# Shaping a minibinder for a lactose PTS EIIB domain

The target is the PTS EIIB type-3 domain of the PTS system lactose-specific EIICB component from Lacticaseibacillus casei.

Target sequence: EVDVLVLCAGGGTSGILANALNKLSKERGLKLSAAARAYGQDMDLIKDMNMVILAPQMESMKGNLKKITDKYGVKLVTTTGRQYIELTNNGDMALDFVESNL

Starting binder sequence: SNLAKKTKKYVKKYKKHPDSKDYYKKVKKAVKNGEPDAAYVLLDFLMAVLMLVYKNGNKKDFEIVLDIFEDLIEFFATNSKSEIMDFLKEVVN

Predicted starting complex, target first:
């Protein structure tokens, strides 16, 4: 199973991306699960993930987050604002994004 | 500043929209209370605006708000907490 964590500022938009991924995963019978957390919330989850997607507003946290993800061998992927909006509104694109960055 | 004027304009334009108004309420509260995360709360509001204008096909507003969003990420990363709070107070009613 591919486990993905989306980290955001806390406004709930990462939940939209995680839900889009989970919905498409269920519809297609894929072994992918996504969760969303505000940066700082439940950060112990990172050790159990294959990938962390960092929302664009959290760019300043990239360096600190990379130290954590490198420690646990977890893939860290950052996004631009345009990219993030496109992913949250296009589930097929979001799935392709995850698969291409594994 | 030009960034402040543009930000204030688009905050005003979208602060009452059904798809973003709840995010705006959080911005207003965070700024009023001087909360340390108020800058990120504003960015979350702008993300909600980006989503709604994207869905509505409003390409002009999408590009303008996206530029503001990216400029604010840089501004918040390169300025002091007090400069950021002064900016937030200027752009949020």
């Amino acid at each position: 199973e591919v486990d993905v964590l989306v980290l955001c500022a806390g406004g709930g938009t990462s939940g939209i991306l995680a839900n889009a991924l989970n919905k498409l995963s269920k519809e297609r019978g894929l072994k992918l699960s996504a969760a969303a957390r505000a940066y700082g919330q439940d950060m112990d989850l990172i050790k159990d993930m294959n990938m962390v997607i960092l929302a664009p507003q959290m760019e300043s946290m990239k360096g600190n987050l990379k130290k954590i993800t490198d420690k646990y061998g977890v893939k860290l992927v950052t996004t631009t604002g345009r990219q993030y909006i496109e992913l949250t509104n296009n589930g097929d694109m979001a799935l392709d994004f995850v698969e291409s960055n594994l | 500043s030009n960034l402040a004027k543009k930000t204030k304009k688009y905050v005003k334009k979208y602060k009452k929209h059904p798809d973003s108004k709840d995010y705006y309420k959080k911005v207003k509260k965070a700024v009023k209370n001087g909360e340390p995360d108020a800058a990120y709360v504003l960015l979350d509001f702008l993300m909600a605006v980006l989503m709604l204008v994207y869905k509505n096909g409003n390409k002009k507003d999408f590009e303008i708000v996206l530029d503001i969003f990216e400029d604010l990420i840089e501004f918040f990363a390169t300025n002091s907490k007090s400069e950021i709070m002064d900016f937030l107070k200027e752009v949020v009613n």

All structures and outcomes here come from computer predictions, judged where the two proteins meet, and none is measured.

## Binder helix 4 and the target's Gly81 to Ile85

What happens when binder Glu70 changes to Thr? The design ranks about level with the baseline, the best design so far, which for now is the starting sequence. Glutamate forms a hydrogen bond with the backbone of target Gly81, while the shorter threonine finds no lasting partner. Binder Ile73 meanwhile gains contact with target Glu59, so the lost bond may be either minor or offset.

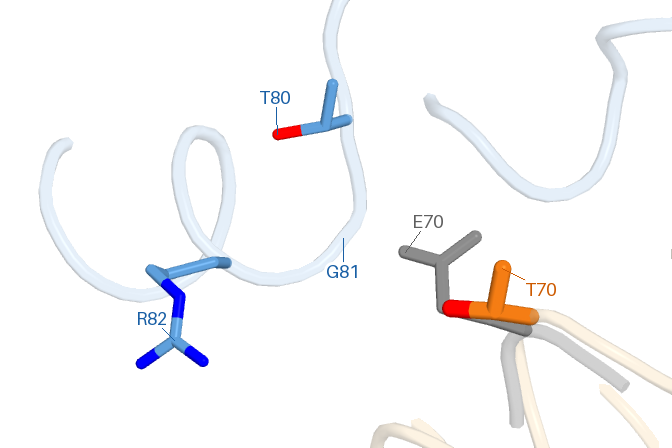
Binder Glu70 to Thr near target Thr80, Gly81 and Arg82, with the old side chain in gray, the new one in orange and target residues in blue. The close-ups each come from a single predicted structure, whose polar contacts are dashed; the discussion ignores those that don't recur across predictions.

And if we go one helical turn back and change binder Leu66 to Val? The ranking hardly moves. Leucine lies against target Gly81 and Arg82, and valine, a carbon smaller, keeps only Arg82. Elsewhere, binder Tyr23 picks up target Gly12 and Thr13, with no net benefit.

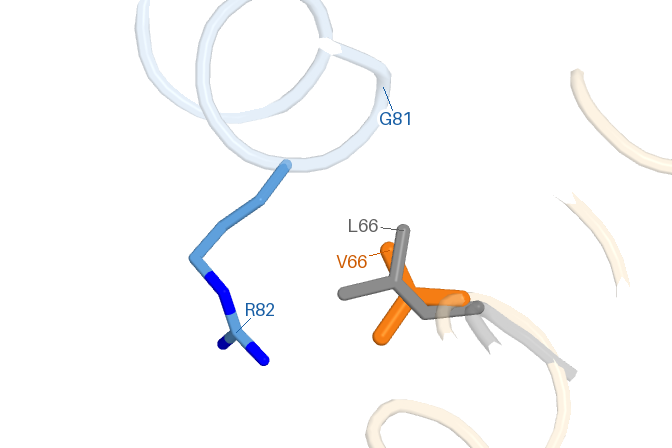
Binder Leu66 to Val beside target Gly81 and Arg82.

What does an added hydroxyl do, as in binder Phe62 to Tyr? This design also ranks alongside the baseline. Either ring rests on target Ile85, and the hydroxyl finds no hydrogen bond on the target. Binder Tyr23 again engages target Gly12 and Thr13, but the starting sequence remains the baseline.

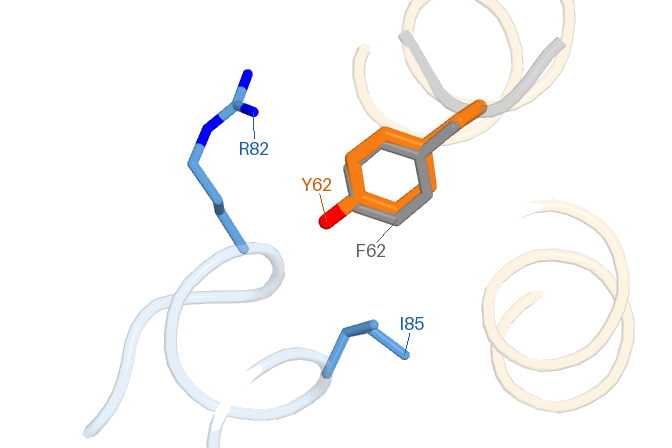
Binder Phe62 to Tyr with target Arg82 and Ile85.

## Binder helix 3, from target Asn89 to the glycine-rich loop

How does the binder fare with Phe45 to Tyr and Lys55 to Gln together? It ranks higher, and both edits enter the baseline. Lys55 simply leans against target Asn89, whereas glutamine, whose amide can both donate and accept, forms a hydrogen bond with it. Position 45 has no consistent contact with either ring, and target Thr13 trades contact with binder Met51 for contact with binder Tyr23. The new bond is a plausible cause, but the two edits are not tested apart.

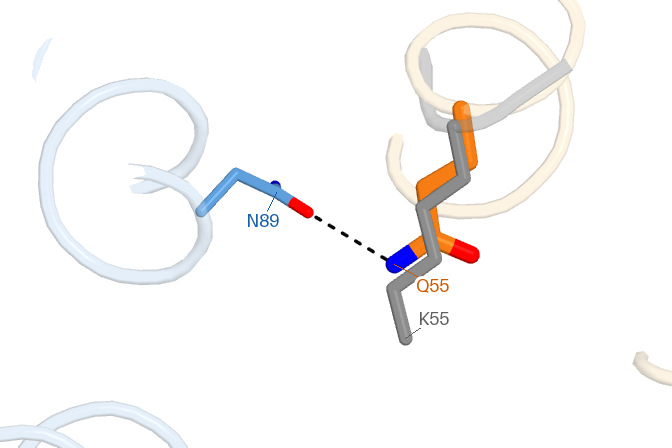
Binder Lys55 to Gln next to target Asn89.

What follows from binder Tyr23 to Ser, in helix 2, combined with Asp44 to Ser? The rank is essentially unchanged, and neither edit is kept. Tyr23 touches target Gly12 and Thr13 and bonds to their backbone, while Asp44 forms hydrogen bonds with target Gln57 and the Gly11 backbone. Ser23 loses its hold, and Ser44 only grazes target Ala9, Gly10 and Gln57. The contacts do not explain why these losses cost so little.

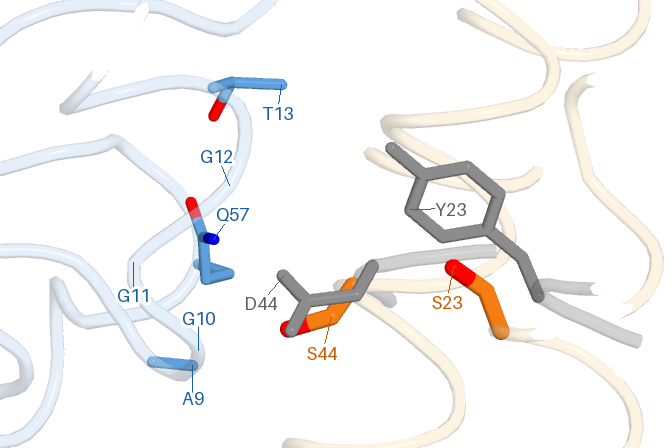
Binder Tyr23 to Ser and Asp44 to Ser around target Ala9 through Thr13 and Gln57.

## The surface around target Ile85

Does moving a side chain's branch matter, as in binder Leu66 to Ile? On this baseline the design ranks about the same, so leucine stays. Both isomers sit against target Gly81 and Arg82. Target Gln57 loses binder Phe69 and Ile73 but gains binder Tyr40, apparently an even exchange.

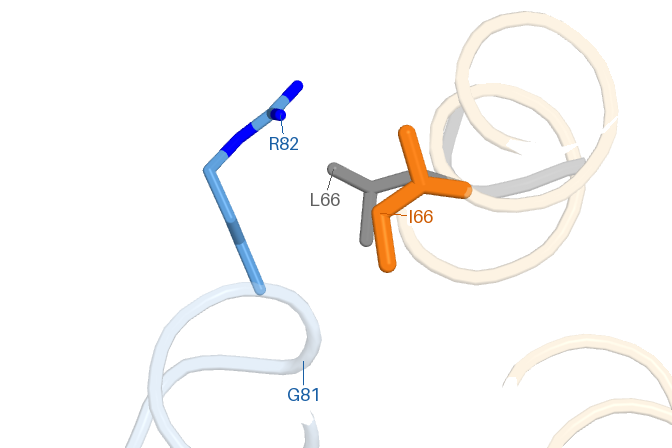
Binder Leu66 to Ile alongside target Gly81 and Arg82.

What about changing binder Met47 to Leu? It ranks neither clearly higher nor lower, and is set aside. Flexible methionine reaches target Thr13, Pro56, Tyr84 and Ile85, while branched leucine meets only Gln57. Other contacts come and go, and the gains, including binder Tyr54 with target Glu86 and binder Phe62 with target Arg82, may compensate.

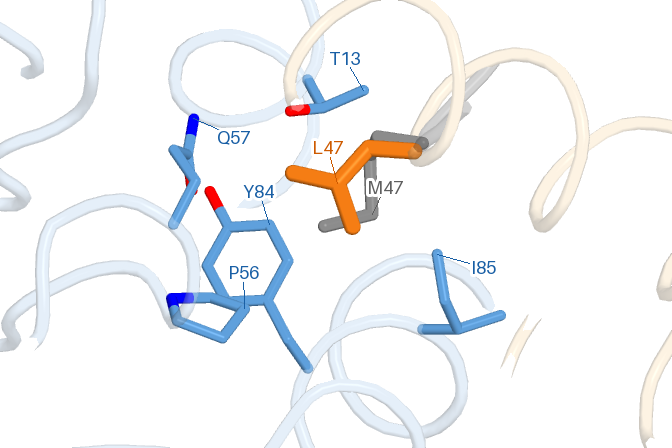
Binder Met47 to Leu among target Thr13, Pro56, Gln57, Tyr84 and Ile85.

How does binder Phe62 to Tyr behave now that Tyr45 and Gln55 are present? Once more it roughly ties with the baseline, which stands. Both rings contact target Ile85, so despite some reshuffling elsewhere, the hydroxyl seems to add little.

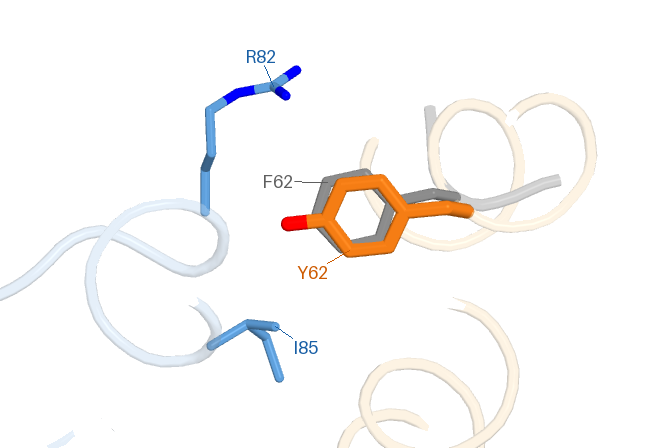
Binder Phe62 to Tyr near target Arg82 and Ile85.

Suppose we pair binder Met51 to Val with Tyr54 to Phe: where does that land? Far lower than the baseline, and both edits are dropped. Met51 spans target Ile16, Ile85 and Thr88, but short valine only skims the surface. Phe54 preserves the ring's contacts with target Ile85 and Asn89 while losing tyrosine's hydrogen bond to Asn90. The fall could reflect poorer nonpolar filling, the missing bond, or both.

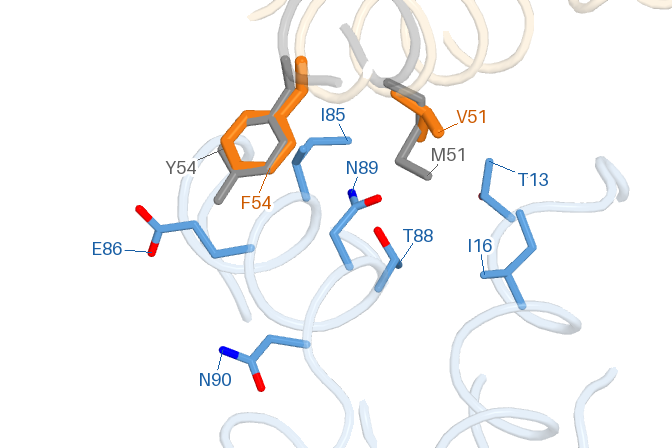
Binder Met51 to Val and Tyr54 to Phe with target Thr13, Ile16, Ile85, Glu86, Thr88, Asn89 and Asn90.

What if a charged chain replaces a ring, with binder Phe62 to Lys? The design ranks higher and becomes the baseline. The ring's contact with target Ile85 disappears, and lysine merely brushes target Asn89, but the whole binder settles differently. Binder Val41 now meets target Gly10, and binder Asp44 meets target Cys8 and Ala9. Binder Tyr40 leaves target Met58 and Ser60, and binder Tyr23 no longer rests on target Thr13. Since lysine touches so little, the benefit probably comes from this new seating, which an aromatic ring at 62 may discourage.

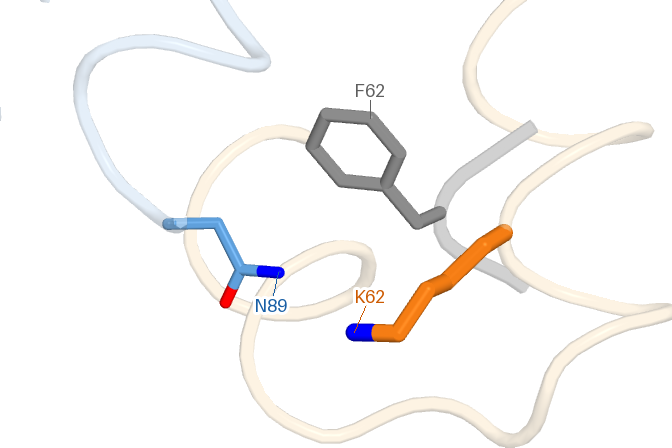
Binder Phe62 to Lys near target Asn89, with the old binder overlaid on the new pose.

## Binder positions 54 and 66, facing target Arg82 to Asn89

In this pose, what does binder Leu66 to Ile do? It lifts the design higher in rank, and Ile66 joins the baseline. Leucine here contacts only target Arg82, while isoleucine also reaches Glu86. That wider fit seems to outweigh two drawbacks: binder Glu63 nears the similarly negative target Glu86, and binder Gln55 loses a hydrogen bond to target Thr88. The same edit is neutral before Lys62 arrives, so its value appears to depend on how the binder sits.

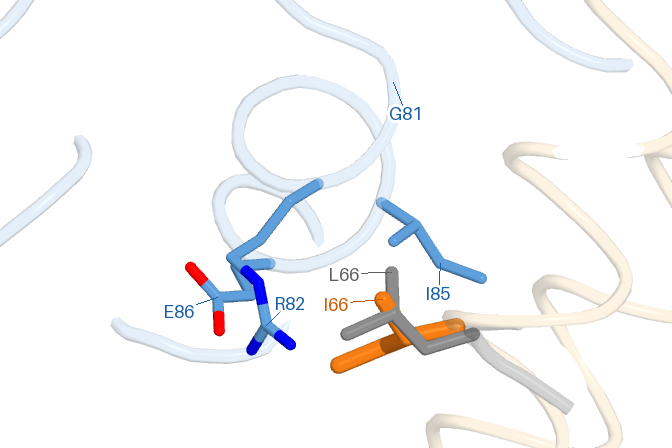
Binder Leu66 to Ile with target Gly81, Arg82, Ile85 and Glu86.

What comes of binder Tyr40 to Pro together with Tyr54 to Ala? The design ranks about even, leaving the baseline in place. Position 40 makes only glancing contact with target Ala9 either way. Ala54 gives up the ring's contacts with target Ile85, Glu86 and Asn89, but bonds to Asn89 through its own backbone. Helix 4 may make up the difference, as binder Ile66, Phe69 and Glu70 gain contacts with target Ile85, Thr13 and Gly81, respectively.

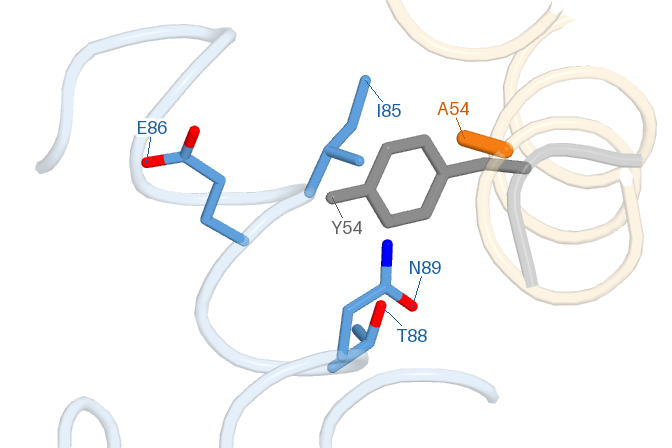
Binder Tyr54 to Ala beside target Ile85, Glu86, Thr88 and Asn89.

And if binder Tyr54 to Ala comes with Ile66 to Val instead? This pair ranks lower and is not kept. Ala54 scarcely reaches target Ile85 and Asn89, and Val66 holds target Arg82 while exchanging Glu86 for Ile85. Shrinking both side chains leaves neither against target Glu86, and the thinner coverage of that helix may explain the drop.

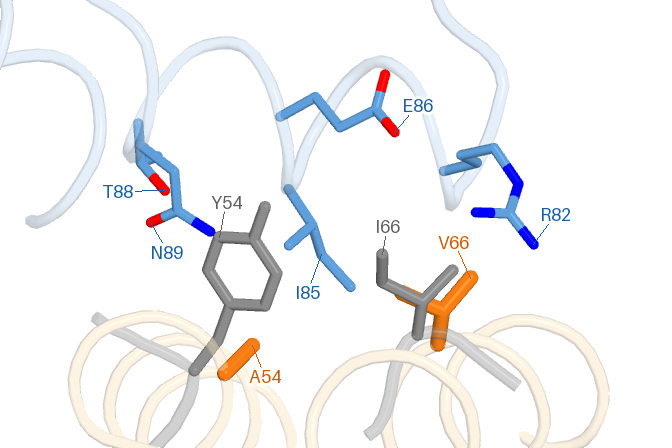
Binder Tyr54 to Ala and Ile66 to Val with target Arg82, Ile85, Glu86, Thr88 and Asn89.

What, then, does binder Tyr54 to Ala do alone? It ranks slightly lower, so tyrosine stays. A backbone hydrogen bond to target Asn89 replaces the ring's contacts. Its neighbours loosen too: binder Met51 lets go of target Ile85 and Thr88, and binder Gln55 of target Asn89. The ring thus seems modestly useful, with a loss that Pro40 may offset and Val66 may deepen.

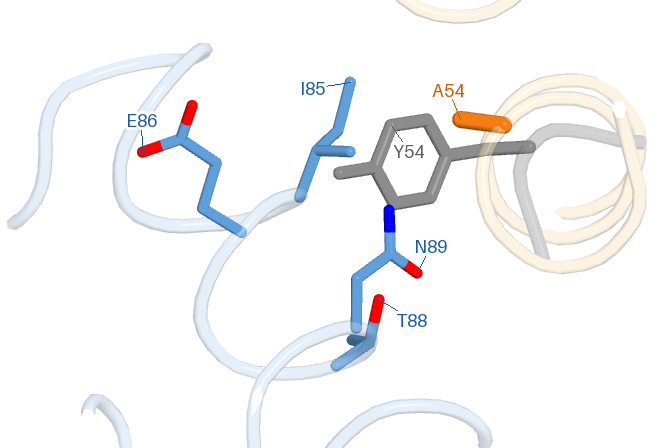
Binder Tyr54 to Ala facing target Ile85, Glu86, Thr88 and Asn89.

How does a much larger side chain fare, with binder Ile66 to Trp? The design ranks lower, and the baseline holds. Tryptophan stays against target Arg82 and bonds to its backbone, but loses isoleucine's contact with target Glu86. The salt bridge to Arg82 passes from binder Glu63 to binder Asp67, and binder Tyr45 leaves target Gly12. Binder Tyr54 and Glu70 gain hydrogen bonds as well, so perhaps the bulky ring disturbs the fit more than the new bonds repay.

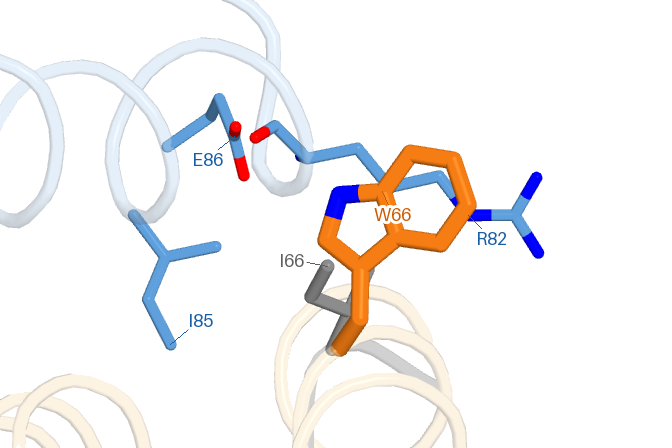
Binder Ile66 to Trp near target Arg82, Ile85 and Glu86.

## The whole interface

The best design carries Phe45 to Tyr, Lys55 to Gln, Phe62 to Lys and Leu66 to Ile. It ranks far higher than the start, and its interface is predicted with confidence.

Final binder sequence: SNLAKKTKKYVKKYKKHPDSKDYYKKVKKAVKNGEPDAAYVLLDYLMAVLMLVYQNGNKKDKEIVIDIFEDLIEFFATNSKSEIMDFLKEVVN

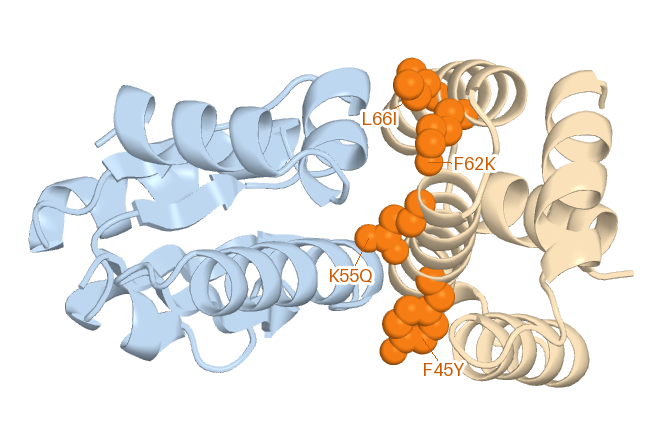
The final complex, with the target in pale blue, the binder in pale orange and side chains that differ from the start as orange spheres.

So what does this target want? The predictions favor a binder that covers both its glycine-rich loop and the helix from Gly81 to Thr88. At the loop, small, acidic binder Asp44 forms hydrogen bonds with the backbone of target Gly10 through Thr13, flanked by binder Val41, Tyr45 and Ala48. Whether Asp44 is essential remains open, since a design with serine there holds its rank in the earlier pose.

Along the target helix, the predictions favor long, nonpolar Met51 with aromatic Tyr54 on the binder, and an amide at 55, tested only alongside Tyr45. Binder Phe69 and Ile73 add nonpolar contact, and binder Glu63 pairs with target Arg82. At binder position 62, lysine is preferred to either ring tried, apparently for the pose it permits, and in that pose medium-sized, branched isoleucine suits position 66.

The binder changes predicted to hurt are shortening Met51 while removing the Tyr54 hydroxyl, shrinking 54 and 66 together, and placing tryptophan at 66. Additional hydrogen bonds alone do not guarantee a higher rank, so each side chain is best judged in the pose the binder is predicted to adopt.